Side-chain changes in an antibody Fv designed against a YbaB/EbfC family protein

The target was a YbaB/EbfC family DNA-binding protein from Nocardiaceae, or possibly one domain of it. Its site comprised strands, adjoining loops and a helical face, with charged residues set among nonpolar ones. Every structure and outcome reported here came from computational prediction, and none was measured.

Target sequence: MTHARTTELDALVGRVQHRLDILRETHEQLDRIRFRVTSPDNLVTVVADGSGAMVELELAENLRSVSARRLSSTIATVAADAALAALDQREAILQSLQASLTDS

Starting Fv: VH: QVQLVQSGAEVKKPGSSVKVSCKASGGTFSRLATHWVRQAPGQGLEWMGIISLAYDIEYYNQRFKGRVTITADESTSTAYMELSSLRSEDTAVYYCARRRGLGGGLYFMAVWGQGTLVTVSS VL: DIVMTQTPLSLSVTPGQPASISCRSSQSLTKDYNQKYLHWYLQKPGQSPQLLIYEGWLRYSGVPDRFSGSGSGTDFTLKISRVEAEDVGVYYCMQILEYPFTFGQGTKLEIK

A model of the two together, with the target as the first chain:
């Protein structure tokens, strides 16, 4: 009886450890989210993280032919595109986690 | 609930032009990229070009350069594709497609029009 | 232009069995941050194409989890773990790395 109970506890601990591994892997995936968007004219590049925050902004070296107003509008559009794509990636990863935890 | 509604089927003679319209409805005005894709009968998909008012760009597949003009009218939420100097090889279904407002604006075609059959025959 | 090559061009599958479709590009579609410039579309008979997988592996909204995408570099795969009758149609891969955007030739999936 006591020996059989110890074996059942070992199996339970194994199942809990498996679920914790899934959560750890998912956390690492979320921390690594980076989504890069470059404007079609190649003047602006933004990288967003998993919260949608801009973590990088790159501008082309030659901007002489671009008005400040157009450049500002392009930056805003690229940043929004990058943020939405990164958040979409986050949602896909979270849905995969939910499915994994439900099945185990 | 964005829908793309295209103009009706057309029958054209060789050497003439066709202009297909693509109206966005059920959503915000479409400054996002609109792609045009065609499919000849029994054949695969062929990307023709893109217009984006948000980025102030238009690009064409070079095999159509000189014959294709893609435009957009922001006030009516309508994109247009005009193909000139039509040949029998241009007989195809023409689709418009765009993103449904998720990030990555230019990168995927999530919402498609119903297609417009253009038949070129003498 | 980036050439996209699909194999097989036609596939006949018994319901409930897995299916696998390969897509190879003439140059790498994997860039910084392991970002993949490739999408998968399904065109069911008589319908417009519909997006299945974007960026190589992300399922679009409403796509069943029996569909999965994988691969990197020049080699990408779409897998269906259990084929159903509603999966019949032509599958296309598409690169979105550089203009002109290009599709594979299509893979026709049929039920045996």
């Amino acid at each position: 009886m006591t020996h059989a109970r110890t074996t059942e506890l070992d199996a339970l601990v194994g199942r809990v450890q498996h679920r914790l591994d899934i959560l750890r892997e998912t956390h690492e995936q979320l921390d690594r989210i980076r989504f890069r968007v470059t404007s079609p004219d190649n003047l602006v590049t933004v990288v967003a993280d998993g919260s949608g925050a801009m973590v990088e902004l790159e501008l082309a070296e030659n901007l002489r032919s671009v008005s400040a107003r157009r450049l500002s509008s392009t930056i805003a559009t690229v940043a929004a595109d990058a943020a939405l794509a990164a958040l979409d990636q986050r949602e896909a990863i979270l849905q995969s986690l939910q499915a994994s935890l439900t099945d185990s | 609930q964005v829908q793309l509604v295209q103009s009706g089927a057309e029958v054209k003679k060789p050497g003439s032009s066709v202009k297909v319209s693509c109206k966005a409805s059920g959503g915000t005005f479409s400054r996002l990229a609109t792609h045009w894709v065609r499919q000849a009968p029994g054949q695969g998909l062929e990307w023709m070009g893109i217009i984006s008012l948000a980025y102030d760009i238009e690009y064409y597949n070079q095999r159509f350069k000189g014959r294709v003009t893609i435009t957009a009218d922001e006030s009516t939420s309508t994109a247009y594709m005009e193909l000139s100097s039509l040949r029998s090889e241009d007989t195809a279904v023409y689709y418009c497609a765009r993103r449904r407002g998720l990030g990555g604006g230019l990168y995927f075609m999530a919402v498609w029009g119903q297609g417009t059959l253009v038949t070129v025959s003498s | 232009d980036i050439v996209m090559t699909q194999t097989p061009l036609s596939l006949s599958v018994t319901p409930g069995q897995p299916a696998s479709i390969s897509c190879r590009s003439s140059q790498s579609l994997t860039k910084d941050y392991n970002q993949k410039y490739l999408h998968w579309y399904l065109q069911k008979p008589g319908q417009s194409p519909q997006l299945l997988i974007y960026e190589g592996w992300l399922r679009y909204s409403g796509v069943p989890d029996r569909f999965s995408g994988s691969g990197s570099g020049t080699d990408f795969t779409l897998k269906i773990s259990r084929v159903e009758a509603e999966d019949v149609g032509v599958y296309y891969c598409m690169q979105i790395l550089e203009y002109p955007f290009t599709f594979g030739q299509g893979t026709k999936l049929e039920i045996k």

Numbering is sequential along each chain. Antibody residues carry the prefix VH or VL, and residues without one belong to the target. Each mutant was compared with the parent sequence, meaning the best design at that stage, and only changes that improved on it were carried forward.

In the VL Q35N + VL Y99W mutant, predicted recognition of the target was poorer than in the parent sequence. Like the glutamine, VL N35 lay against F35 and hydrogen-bonded to the R36 backbone, and it also bonded to that of R34. VL W99 made fuller contact with P40. The pose shifted, but the contacts did not explain the loss.

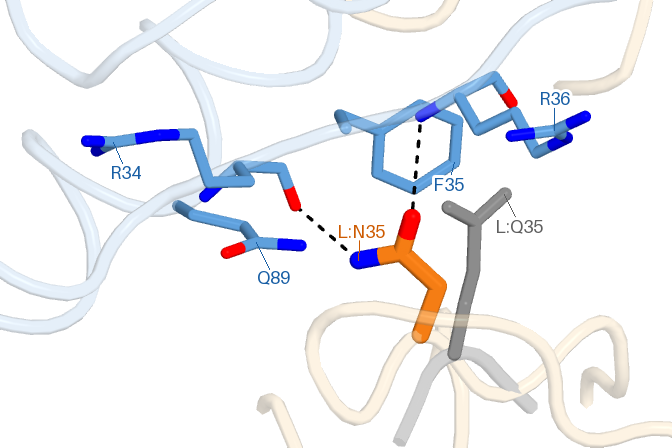
VL Q35N, with the old side chain in gray, the new one in orange and target residues R34, F35, R36 and Q89 in blue. These views use one predicted model apiece and draw its polar contacts as dashes; the discussion ignores those that don't recur across predictions.

With VH G103K + VH L106I, the parent sequence was roughly matched as a predicted binder. VH K103 formed salt bridges with D88 and E91, where glycine had only grazed D81 and L84, and VH I106 kept the P40 contact while reaching D81. Exposed ion pairs often barely repay the cost of shedding water, which may explain the tie.

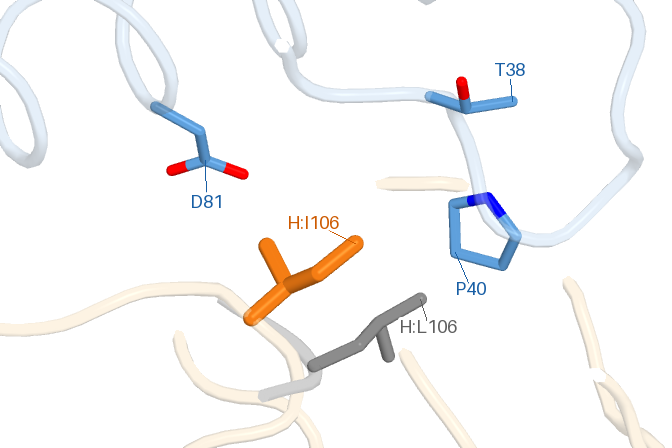
VH L106I beside target residues T38, P40 and D81.

The effect of VH G101V + VH L102T was to leave modelled binding much as it was. These CDR-H3 positions had no consistent contact with the target before or after, which probably accounted for their tolerance.

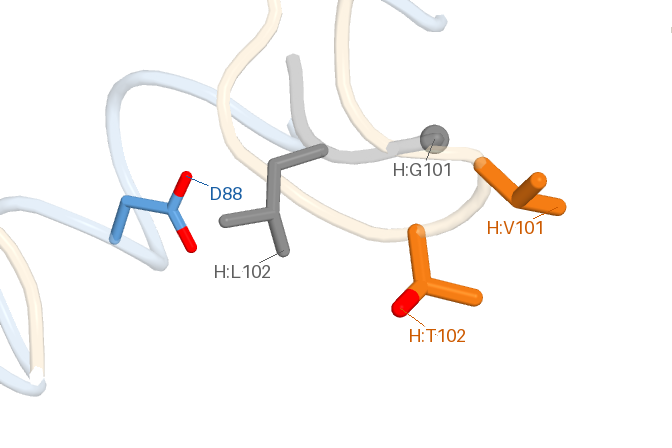
VH G101V + VH L102T, shown with target residue D88.

Where VH Y59M + VL Y33W was introduced, predicted affinity was preserved. VH M59 replaced a hydrogen bond to the P40 backbone with packing against that proline. VL W33 still covered R34 and V47 but lacked the tyrosine's hydrogen bond to E56, and the salt bridge from VL D32 to R36 disappeared. These polar links were apparently dispensable or offset by new contacts, including a bond from VH Y107 to the T38 backbone.

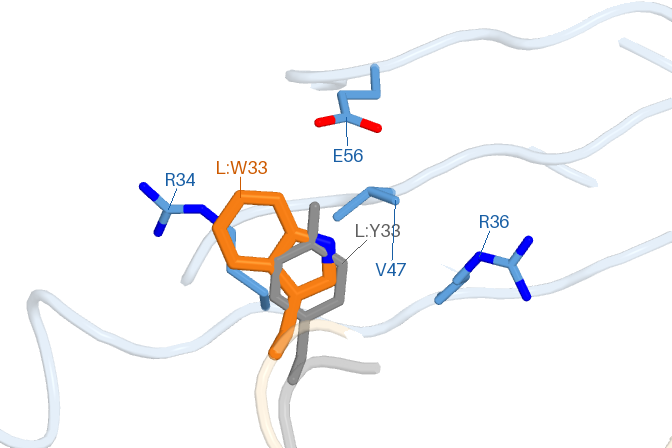
VL Y33W among target residues R34, R36, V47 and E56.

The VH G104H + VL Y33W mutant was predicted to recognize the target less well than the parent sequence. VH H104 rested on A85 and D88, where glycine had merely brushed D81, and VL W33 spread over R34, R36, V47 and E56. Since the tryptophan had been tolerated in the previous pairing, histidine was the likelier cause, perhaps because CDR-H3 needed glycine's flexibility here.

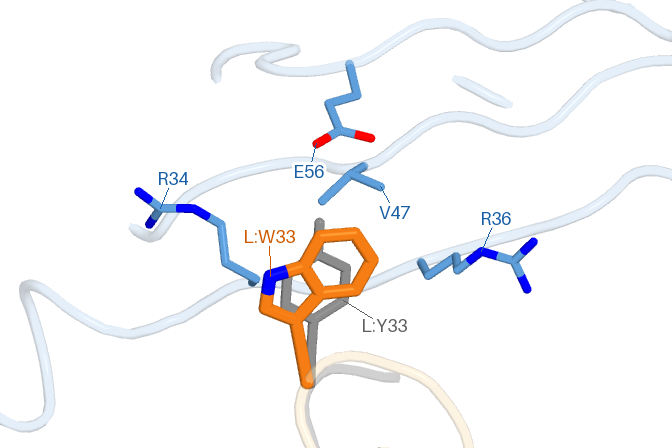
VL Y33W in this pairing, with target residues R34, R36, V47 and E56.

Against VH Y55N + VL L58M, the parent sequence remained the better predicted binder. VH Y55 in CDR-H2 had spanned loop residues S39 and P40 and helix residues T77 and V78 while hydrogen-bonding to D81. The smaller asparagine retained only P40, and the pose moved. As VL M58 still met Q89, removal of the tyrosine seemed the main cost.

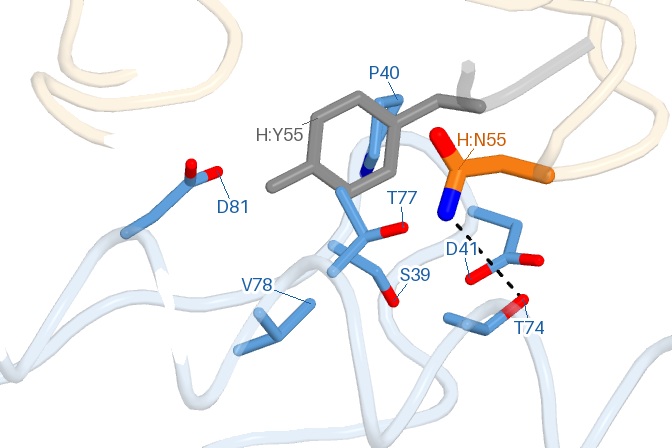
VH Y55N with target residues S39, P40, T77, V78 and D81.

What VH L102G + VL W57F did was leave computed binding essentially unchanged. VH G102 skimmed L84, where leucine had made no lasting contact, while VL F57 gave up the tryptophan's faint contacts with Q89 and I93. Such marginal interactions presumably left little to gain or lose.

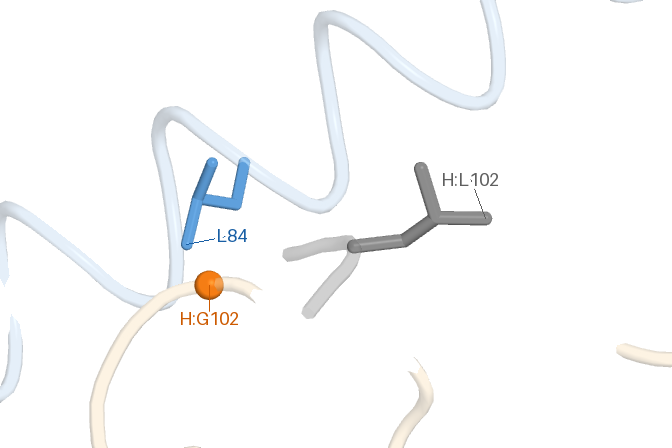
VH L102G near target residue L84, with the old binder superimposed on the new pose.

Where VH Y107M + VL E55R was made, predicted affinity slipped. VH M107 just reached D88, where the tyrosine had held no stable contact, and VL R55 lay against F35 as the glutamate had. However, the Fv settled differently and VL L58 left Q89. Reversing a charge near R34 and R36 may have contributed, although the changes were not tested separately.

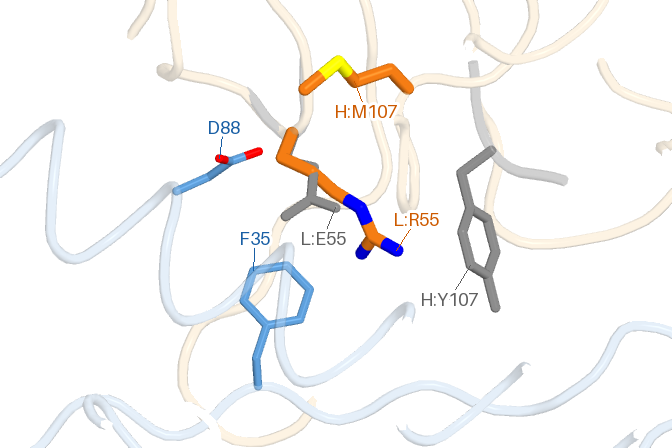
VH Y107M + VL E55R with target residues F35 and D88, the old binder being superimposed on the new pose.

In the VH Y55F + VL Q35E mutant, modelled recognition was far poorer than in the parent sequence. The Fv could not be placed reliably, so its new contacts were unknown. Phenylalanine lacked the hydroxyl needed to bond to D81, and glutamate lacked the amide with which VL Q35 had probably bonded to the R36 backbone. Hydrogen bonds to both helix and strand may thus have been lost together.

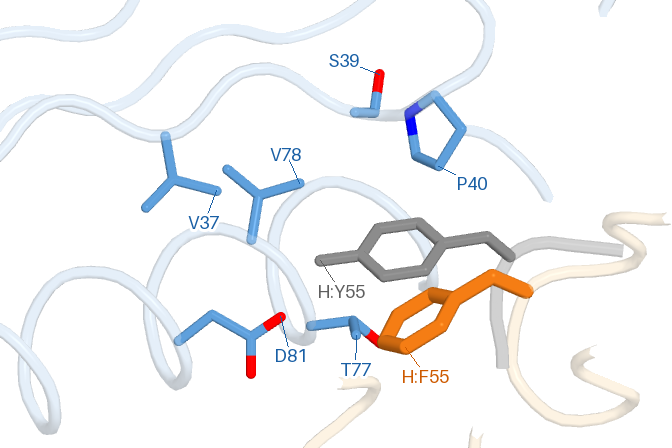
VH Y55F superimposed on the earlier design's pose, with target residues S39, P40, T77, V78 and D81.

Compared with VL Q35M + VL L58A, the parent sequence was by far the better predicted binder. Again no dependable model of the complex emerged. Methionine could not reproduce the glutamine's hydrogen bonding at the strand, and alanine was probably too short to replace leucine against Q89. Either change could have been responsible.

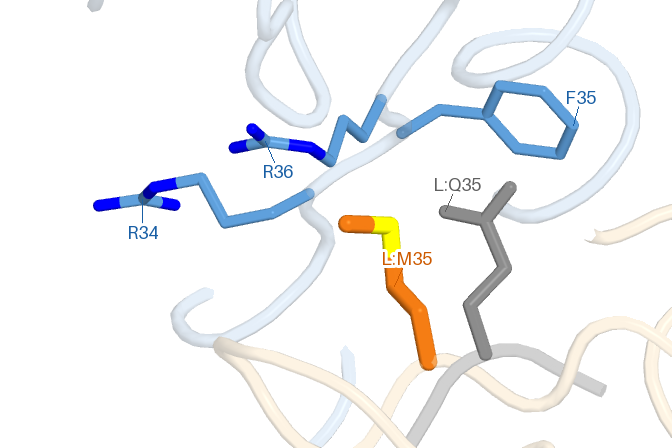
VL Q35M with target residues R34, F35 and R36.

The effect of VH Y55F + VL Y33E was to reduce predicted binding sharply, and the pose was too uncertain to interpret. Besides losing the hydroxyl that had faced D81, the Fv exchanged the ring covering R34 and V47 for a carboxylate that E56 might repel. Both mutants containing VH F55 had fared very badly, which implicated the hydroxyl without isolating it.

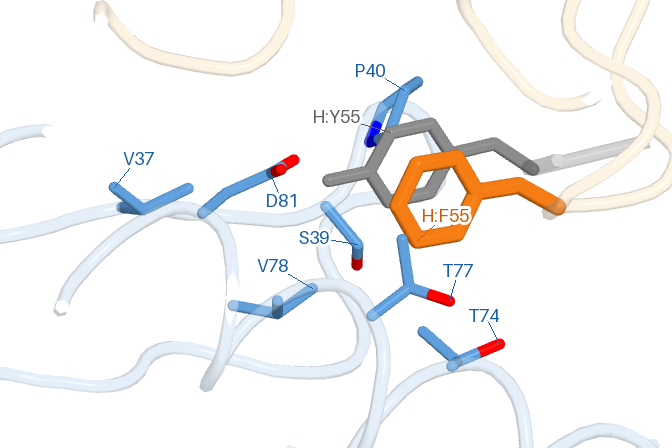
VH Y55F among target residues V37, S39, P40, T74, T77, V78 and D81.

Where VH D56Y + VH G103K was introduced, predicted affinity climbed steeply, and this mutant became the parent sequence. VH Y56 gave up the aspartate's salt bridge to helix residue R70 but still lay against it, an arrangement that suits an aromatic ring and arginine's flat guanidinium group. The pose shifted, bringing VH L106 onto V37 and both VL D32 and VL Y33 against R36. VH K103 held no consistent contact here and had earlier belonged to a neutral pair, so the tyrosine seemed the likelier contributor, though a joint effect remained possible.

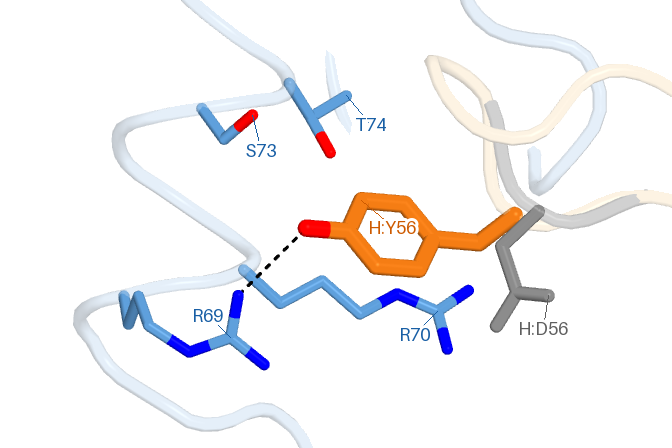
VH D56Y with target residues R69, R70, S73 and T74.

In the VH I57Y + VL Y99F mutant, computed recognition improved over the new parent sequence, and both changes were kept. VH Y57 extended the isoleucine's contact with P40 to D41, while VL F99 settled against the proline that its predecessor had only grazed. VH Y55 also reached T74. Enclosing P40 with rings, which pair well with proline, apparently outweighed the loss of the contacts from VL W57 and VL L58 to Q89.

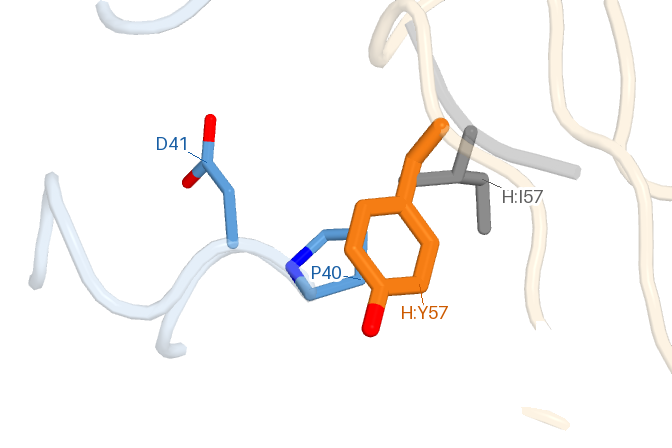
VH I57Y beside target residues P40 and D41.

With VH L102G + VL Y33F, the parent sequence was outperformed as a predicted binder and replaced. VH G102 brushed L84 just as leucine had, and VL F33 retained R34, R36 and V47 without the hydrogen bond to E56. Elsewhere, VH L106 gained F35, VL W57 regained Q89 and VL L58 met D88. A more flexible CDR-H3 may have allowed closer seating, but the glycine had brought no gain in its earlier pairing, and neither change could be credited alone.

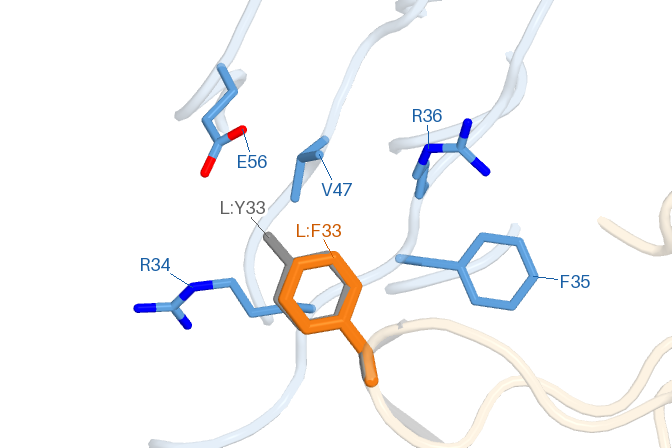
VL Y33F with target residues R34, F35, R36, V47 and E56.

What VH Y55H + VL L58T did was greatly reduce modelled binding. Histidine kept P40 and T77 but lost S39, T74, V78 and the bond to D81. VL T58 only skirted D88 and A92, whereas leucine had rested on D88 and Q89. CDR-H3 also lost the salt bridges from VH R99 to D81 and from VH K103 to D88, along with the VH G104 backbone bond to D88, suggesting a general loosening along the helix.

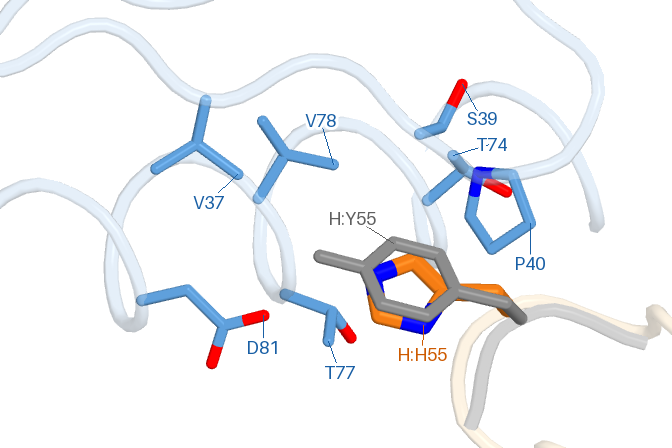
VH Y55H with target residues S39, P40, T74, T77, V78 and D81.

The best design overall therefore carried VH D56Y + VH I57Y + VH L102G + VH G103K + VL Y33F + VL Y99F. It was predicted to bind far better than the starting Fv, and its interface was modelled with confidence.

Final Fv: VH: QVQLVQSGAEVKKPGSSVKVSCKASGGTFSRLATHWVRQAPGQGLEWMGIISLAYYYEYYNQRFKGRVTITADESTSTAYMELSSLRSEDTAVYYCARRRGGKGGLYFMAVWGQGTLVTVSS VL: DIVMTQTPLSLSVTPGQPASISCRSSQSLTKDFNQKYLHWYLQKPGQSPQLLIYEGWLRYSGVPDRFSGSGSGTDFTLKISRVEAEDVGVYYCMQILEFPFTFGQGTKLEIK

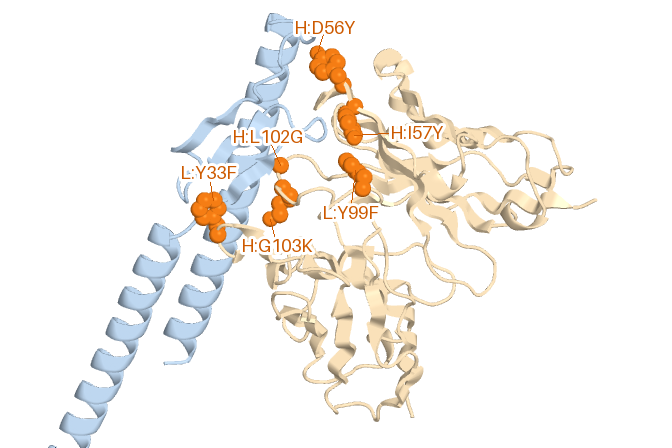
The whole final complex, with the target in pale blue, the Fv in pale orange and side chains that differ from the start as orange spheres.

Taken together, the predictions favored a binder that held the target's strand, loop and helix at once. At its center was tyrosine at VH 55, with a ring to bridge loop and helix and a hydroxyl for D81. Aromatic side chains were preferred at VH 56 against R70, and at VH 57 and VL 99 around P40. Along the strand, the best model used glutamine at VL 35 for the R36 backbone, aspartate at VL 32 for that arginine's charge, a ring at VL 33 that needed no hydroxyl, and leucine at VH 106 over F35 and V37. On the helix, VH R99 and VH K103 paired with D81 and D88, while VL W57 and VL L58 covered the region around Q89.

The predictions disfavored every mutant that replaced VH Y55, VL Q35 or VL L58, even conservatively, as well as those placing histidine at VH 104, glutamate at VL 33 or arginine at VL 55. Because all changes were made in pairs, these preferences for individual positions remained inferences.